Mutations in a nanobody against a FeoA-like protein

The target is a bacterial ferrous iron transporter FeoA-like domain-containing protein.

Target sequence: MSTEPQVGKRSKLGELRKGASGQIVAVASEEGANYTQLLEMGLLEGARIEVVHEAPFGGDPIAVRVRGALIALRRNEANHITVELSSR

Starting nanobody, numbered sequentially along the chain: EVQLVESGGGLVKPGGSLRLSCAASGFTLSTYWNFWFRQAPGKEREFVSAILSSGSTTYADSVKGRFTISRDNAKNSLYLQMNSLRAEDTAVYYCVTNIFTDDSSKTYWGQGTLVTVSS

Modelled complex:
Amino acid sequence: MSTEPQVGKRSKLGELRKGASGQIVAVASEEGANYTQLLEMGLLEGARIEVVHEAPFGGDPIAVRVRGALIALRRNEANHITVELSSR
Amino acid sequence: EVQLVESGGGLVKPGGSLRLSCAASGFTLSTYWNFWFRQAPGKEREFVSAILSSGSTTYADSVKGRFTISRDNAKNSLYLQMNSLRAEDTAVYYCVTNIFTDDSSKTYWGQGTLVTVSS
Repeated sequence: MSTEPQVGKRSKLGELRKGASGQIVAVASEEGANYTQLLEMGLLEGARIEVVHEAPFGGDPIAVRVRGALIALRRNEANHITVELSSR
Repeated sequence: EVQLVESGGGLVKPGGSLRLSCAASGFTLSTYWNFWFRQAPGKEREFVSAILSSGSTTYADSVKGRFTISRDNAKNSLYLQMNSLRAEDTAVYYCVTNIFTDDSSKTYWGQGTLVTVSS
């Protein structure tokens, strides 16, 4: 009934909860996306990423660690990024 | 003890600017997450902006490009520069900090400062 940790599964970054980690496999450049800003923050295909905190009051924004930096993202911004889940 | 005291609210015409301040005491702002929230009459509280300990910032879509959050670590103060103000920005604005330890967390709110955008 319950699912195992879903190593290899792809999910949008903005759907992840505190403690999830993986590798960025896509960064969408379409509608509503701040593509250049995401790339400048290090949110690139191939980068490893971890959701390390969620804000109180609904868990948005989230704090994400990538390449040693701690970055604030709204979940709607993060949903332009697809992550392949992995164990750390 | 922990205190957050907002100031700088007032009446401003549409298109105008206003700068809110939040003086913190009893803790160091830059250690934690600092926020501005607002509550318009008859509405739920809504997120406006955040600044993390790292200095990373984020904004509600409705204020991006118009509002800027900043922090002065020497003065232990948080700011919100509000430009191109609109009637829908009318609200009580709250300075908010989430202080957490290994075992607990607590959210602190200031008293709020009223911003009215009206002709």

All structures and binding outcomes here were computed, and none was measured in an experiment.

The first variant, Ser53Leu/Thr58Glu, altered the binder's CDR2. Ser53 had grazed target Leu70, while Thr58 had lain against target Pro61, Ala72 and Arg74 and hydrogen-bonded to Glu77. Predicted affinity fell, and the starting design was kept. No reliable pose emerged, but a glutamate beside target Glu77 may have exchanged a hydrogen bond for charge repulsion.

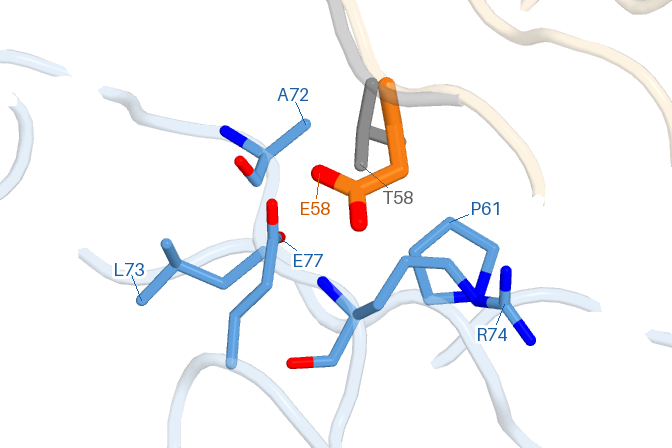
Thr58Glu is overlaid on the earlier pose, with the old side chain gray, the new one orange, and target residues including Pro61, Arg74 and Glu77 blue. Each close-up shows one of several predicted models, with close polar atoms joined by dashes; a bond that most other predictions lack is treated as absent in the text.

Thr58Ser/Asn98Leu trimmed the same threonine and replaced CDR3's Asn98, which had brushed target Pro56. Predicted affinity rose sharply, making this the best design so far. Ser58 kept only the Pro61 contact, Leu98 grazed target Glu54, and binder Phe37 and Thr107 gained contacts with target Pro56. The nonpolar leucine may have helped its neighbors settle against that proline.

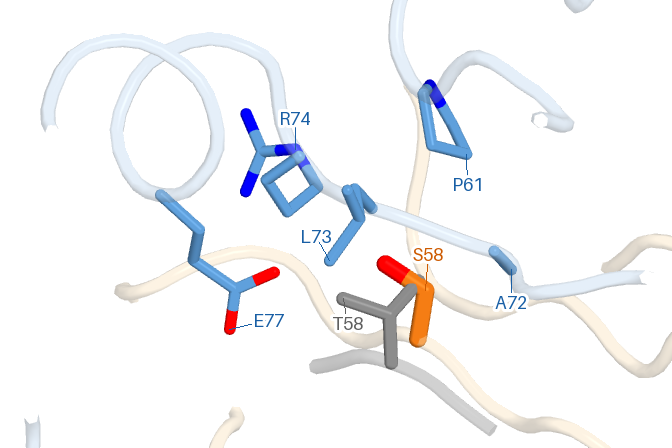
Thr58Ser is shown with target Pro61, Ala72, Arg74 and Glu77.

Built on that design, Trp33Asn/Thr107Trp changed a CDR1 tryptophan spanning target His53 to Ala55 and Pro61 to Ala63, and the CDR3 threonine on target Pro56. The modelled interface deteriorated greatly. The binder could not be placed with confidence, plausibly because a small amide cannot cover the surface that an indole ring does, although added bulk at 107 could also have mattered.

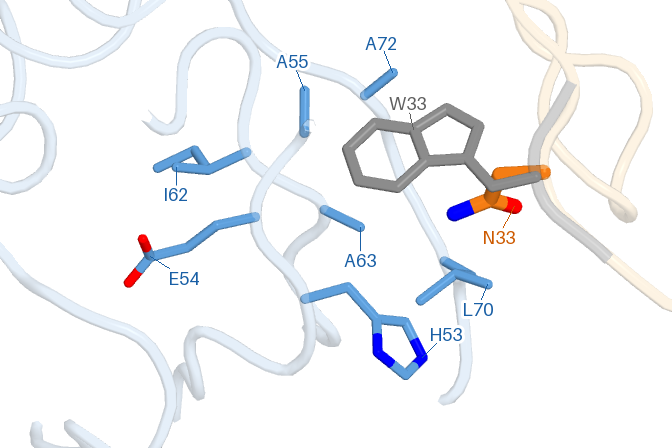
Trp33Asn is overlaid on the earlier pose near target His53, Ala55 and Ile62.

In Leu52Asp/Ser58Tyr/Phe100Tyr, the original CDR2 leucine had touched target Ala63, Leu70, Ile71 and Ala72, the serine target Pro61, and the CDR3 phenylalanine target His53. Predicted affinity decreased steeply. There was no dependable pose to inspect, but burying a charged aspartate against nonpolar strand residues was a likely cost.

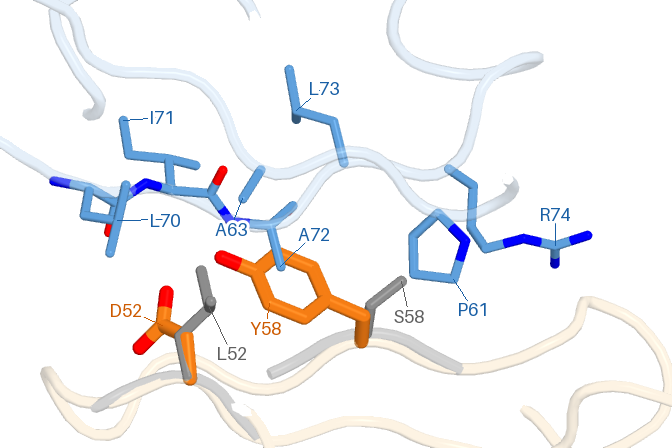
Ser58Tyr and Leu52Asp are overlaid on the earlier pose near target Pro61, Leu70 and Ala72.

Next came Phe35Leu/Ser56Thr/Phe100Ala. CDR1's Phe35 had covered target Ala55 and Pro56, and Phe100 target His53, while CDR2's Ser56 had touched target Ile71 and hydrogen-bonded to the Ala72 backbone. The combination was predicted to diminish binding greatly. Its placement was uncertain, though removing two aromatic rings probably left gaps in the packing.

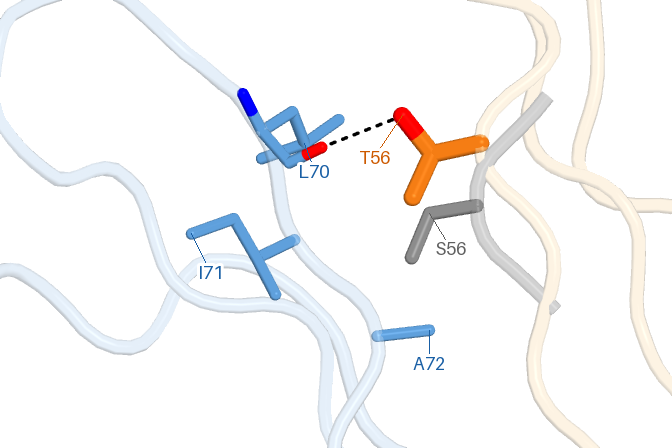
Ser56Thr is shown with target Leu70, Ile71 and Ala72.

Leu52Asp/Ser58Gly/Leu98Gln replaced the leucine on the target's nonpolar strand patch, the serine on target Pro61 and the leucine near target Glu54. Predicted affinity fell far below that of the best design so far. No clear pose was found. Making both leucines polar may have cost hydrophobic packing, and glycine may have loosened the backbone.

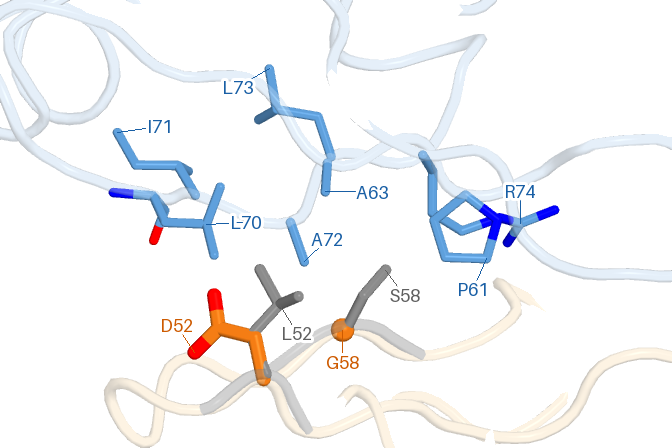
Leu52Asp and Ser58Gly are overlaid on the earlier pose near target Pro61, Ala63 and Ile71.

Leu98Asn alone restored the starting residue where leucine had only grazed target Glu54. The modelled interface deteriorated severely, leaving no trustworthy pose. The earlier gain therefore depended on Leu98, since Ser58 without it was not enough. Such slight contact does not explain so large an effect, so the leucine perhaps acted by shaping CDR3 or supporting nearby side chains.

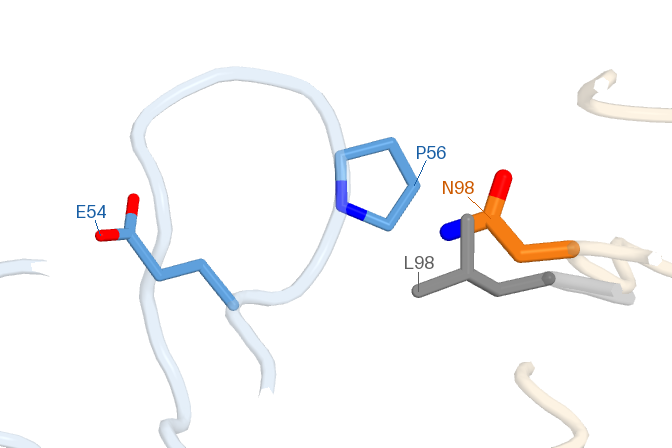
Leu98Asn is overlaid on the earlier pose near target Glu54 and Pro56.

Val96Phe/Leu98Lys changed that leucine along with CDR3's Val96, which had no stable target contact. Predicted affinity decreased sharply. Phe96 reached target Pro56 and Lys98 merely brushed Glu54, while binder Arg45 lost target Phe57 and binder Thr107 lost Pro56. The new ring may have displaced useful packing, and the lysine formed no compensating salt bridge.

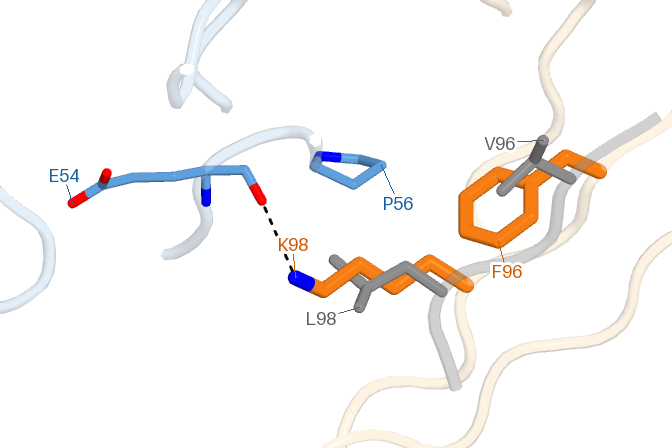
Leu98Lys and Val96Phe are shown with target Glu54 and Pro56.

Thr31Ser/Ser56Asp/Ser58Tyr altered a CDR1 residue with no lasting contact, the serine bonded to the target's Ala72 backbone and the serine on target Pro61. Predicted affinity fell. Tyr58 met target Asp60, Pro61 and Arg74, and binder Ser105 hydrogen-bonded to target Lys18. However, Asp56 made no stable contact, binder Lys64 approached the like-charged target Arg74, and binder Trp33 lost target Glu54, Ala55 and Ile62. These costs apparently outweighed the new contacts.

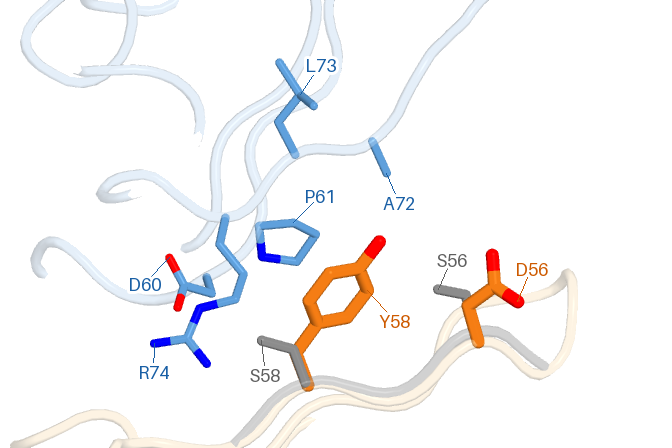
Ser58Tyr and Ser56Asp are shown in the variant's pose with target Asp60, Pro61 and Arg74.

Phe35Ile/Phe100Ile replaced the binder's ring on target Ala55 and Pro56 and its ring on target His53. The pair was predicted to diminish binding strongly. No reliable pose resulted. Isoleucine is also hydrophobic, so the reach or flat shape of a ring probably mattered at one or both sites.

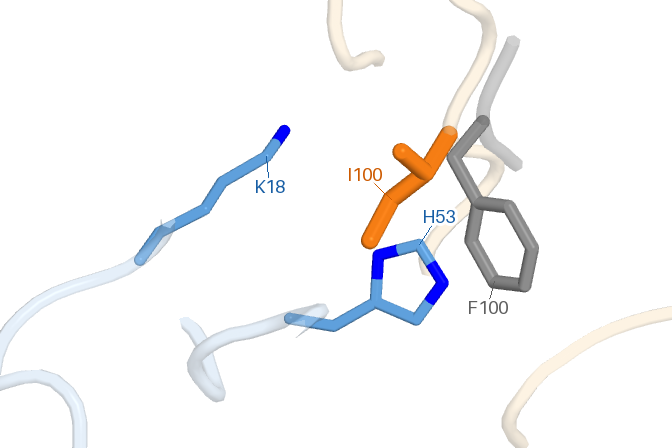
Phe100Ile is overlaid on the earlier pose near target Lys18 and His53.

Ser53Tyr/Ser56Arg enlarged two CDR2 serines, one skimming target Leu70 and the other contacting target Ile71 and Ala72. The modelled interface deteriorated greatly, and the binder's position became uncertain. Arginine's charge may have suited this nonpolar stretch poorly, though the tyrosine could have contributed.

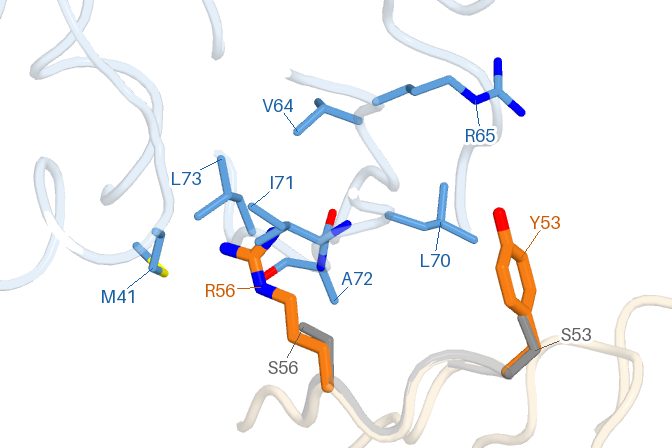
Ser56Arg and Ser53Tyr are overlaid on the earlier pose near target Met41, Arg65, Leu70 and Ile71.

Ser54Phe/Thr57Asn also lay in CDR2, where Ser54 had touched target Leu70 and hydrogen-bonded to its backbone, and Thr57 had grazed target Ala72. Predicted affinity fell steeply. No dependable contacts could be read, but phenylalanine has no hydroxyl, so loss of the hydrogen bond was a plausible cause.

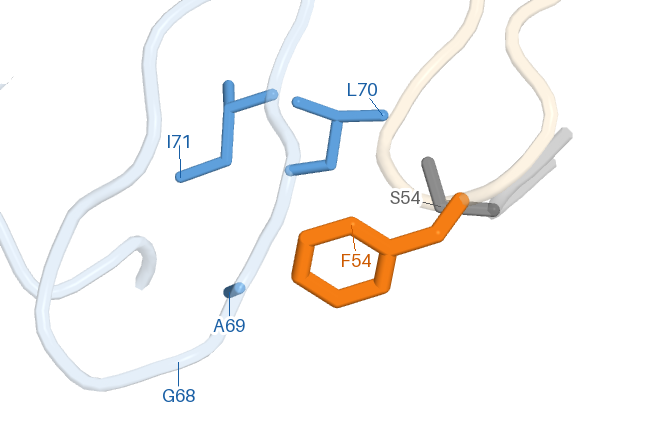
Ser54Phe is overlaid on the earlier pose near target Gly68, Ala69 and Leu70.

The single mutation Ser58Arg replaced the serine resting on target Pro61. A large decrease in predicted affinity followed, with no clear pose. Although target Glu77 offered an opposite charge nearby, the long arginine may have crowded the site or been repelled by target Arg74.

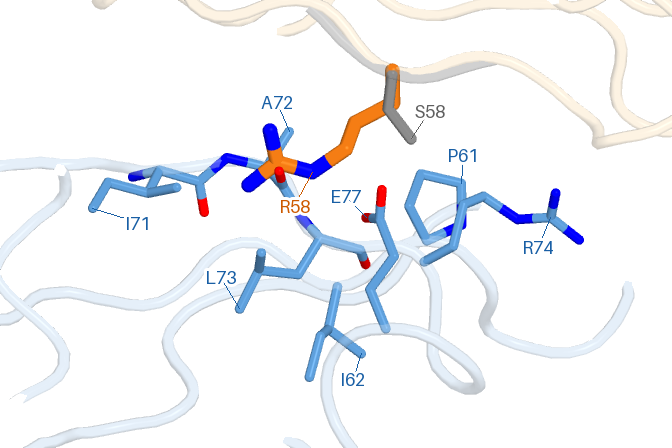
Ser58Arg is overlaid on the earlier pose near target Pro61, Arg74 and Glu77.

Thr57Arg/Ser58Glu/Phe100Pro changed binder residues that had, respectively, brushed target Ala72, touched Pro61 and leaned on His53. The modelled interface deteriorated. Arg57 made no stable contact, and Pro100 stayed on target His53. Glu58 touched target Pro61, Ala72, Leu73 and Arg74 and hydrogen-bonded to the Arg74 backbone, but sat close to Glu77. That repulsion, or proline's constraint on CDR3, may have outweighed the added packing.

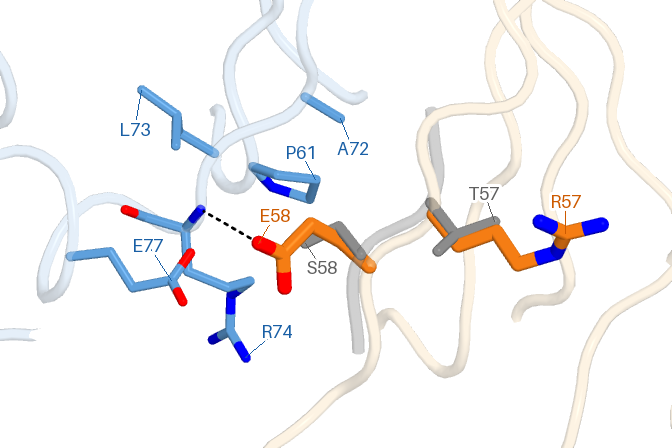
Ser58Glu and Thr57Arg are shown with target Pro61, Arg74 and Glu77.

Ser54Arg changed only the serine bonded to the target's Leu70 backbone. It was predicted to diminish binding severely, and the binder could not be placed reliably. Together with the phenylalanine variant, this suggested that position 54 needed a small hydrogen-bonding side chain able to sit close to the strand.

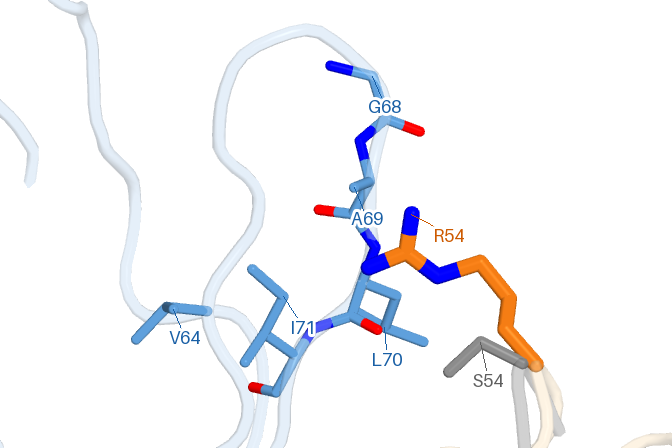
Ser54Arg is overlaid on the earlier pose near target Gly68, Ala69 and Leu70.

Ser56Trp/Ser58Ile/Phe100Asn replaced the serine on target Ile71 and Ala72, the serine on target Pro61 and the ring on target His53. Predicted affinity increased, and this became the best design so far. Trp56 kept the Ala72 backbone bond while covering target Met41, Ile71 and Ala72. Ile58 lay against target Pro61, Ala72, Leu73 and Arg74, and Asn100 touched and hydrogen-bonded to target His53. Binder Tyr59 and Asp61 lost hydrogen bonds to target Arg74 and Asn76, respectively. Broader nonpolar packing probably repaid those losses, though no mutation could be credited individually.

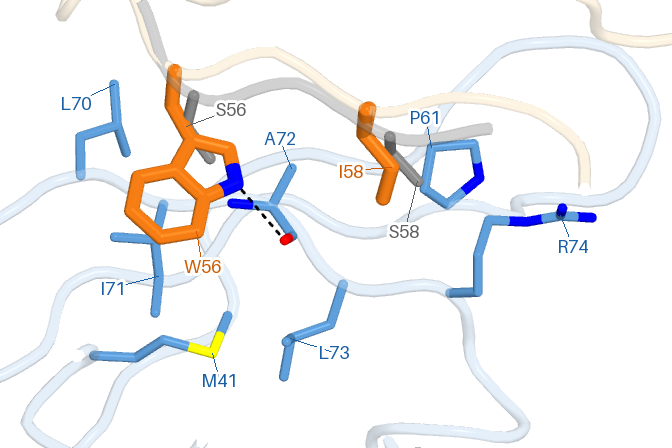
Ser58Ile and Ser56Trp are shown with target Met41, Pro61, Ile71 and Leu73.

From there, Trp33Ser/Trp56Tyr/Ile58Asp altered both new CDR2 residues on the target's Ala72 strand and the tryptophan spanning target His53 and Ile62. Predicted affinity decreased greatly. The binder adopted a different pose, with Ser33 hydrogen-bonding to target Glu45, Tyr56 to the target's Ser29 backbone and Asp58 to target Tyr35. Removing so much hydrophobic surface probably left too little to hold the original site.

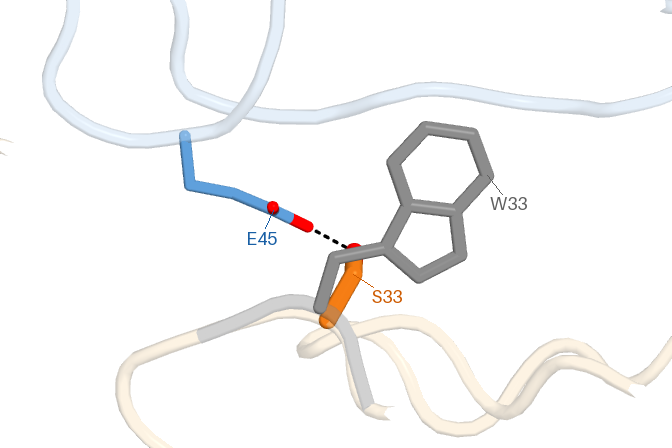
Trp33Ser is shown in the variant's pose with target Glu45.

Leu52Met/Ser105Lys changed the leucine on target Ala63 and Leu70 to Ala72, and a CDR3 serine that had grazed target Lys18. The modelled interface deteriorated sharply. Met52 kept the other three contacts but lost Ala63, and Lys105 placed a positive charge beside Lys18. Poorer fit, repulsion or both could have been responsible.

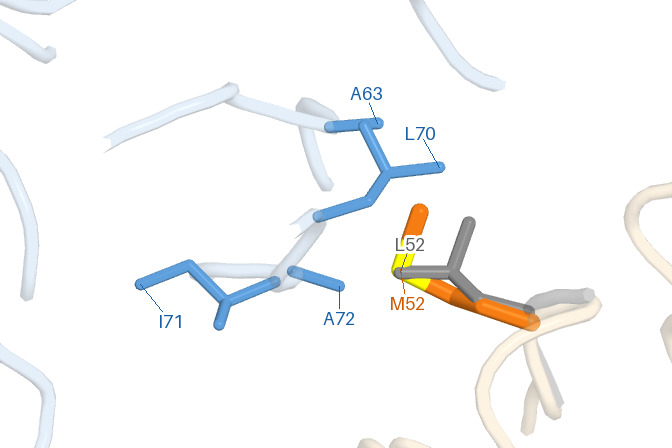
Leu52Met is shown with target Ala63, Leu70, Ile71 and Ala72.

Asn100Tyr replaced the asparagine that had touched and hydrogen-bonded to target His53. The mutation was predicted to boost binding and was kept. Tyr100 rested on His53 without the hydrogen bond, suggesting that an aromatic ring against the histidine was worth more. Tyrosine's earlier appearance alongside Leu52Asp/Ser58Tyr illustrated how little a combination can reveal about one of its members.

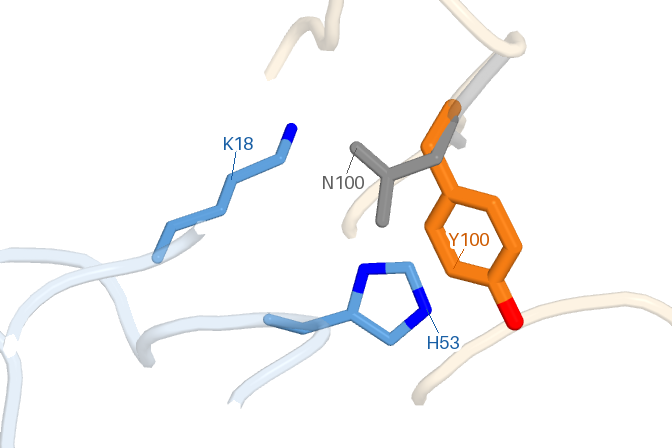
Asn100Tyr is shown with target Lys18 and His53.

This variant was the best overall. It differed from the start by Ser56Trp/Thr58Ile/Asn98Leu/Phe100Tyr, with a confidently modelled interface and far higher predicted affinity.

Final sequence: EVQLVESGGGLVKPGGSLRLSCAASGFTLSTYWNFWFRQAPGKEREFVSAILSSGWTIYADSVKGRFTISRDNAKNSLYLQMNSLRAEDTAVYYCVTLIYTDDSSKTYWGQGTLVTVSS

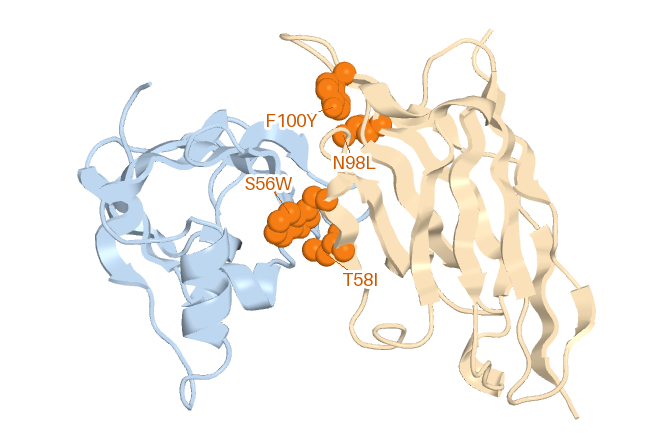
The final complex is shown with the target pale blue, the binder pale orange and side chains that differ from the start as orange spheres.

The predictions favored a largely nonpolar, aromatic binding face. Binder Trp33 spanned target His53 to Ala55 and Pro61 to Ala63, while binder Phe35, Phe37 and Thr107 gathered around target Pro56. In the framework, Arg45 met target Phe57, and Phe47 met target Pro61 and Arg74. Along the target strand from Leu70 to Leu73, the favored binder combined leucine at 52, a small hydrogen-bonding serine at 54, tryptophan at 56 and isoleucine at 58. In CDR3, single mutations supported leucine at 98 and tyrosine at 100, each over asparagine.

The predictions disfavored arginine at binder positions 54 and 58. With less certainty, because the mutations came in groups, they also argued against removing the rings at 33 and 35, adding bulk at 54, placing charges at 52, 56, 58 or 98, and bringing like charges near target Lys18 or Glu77.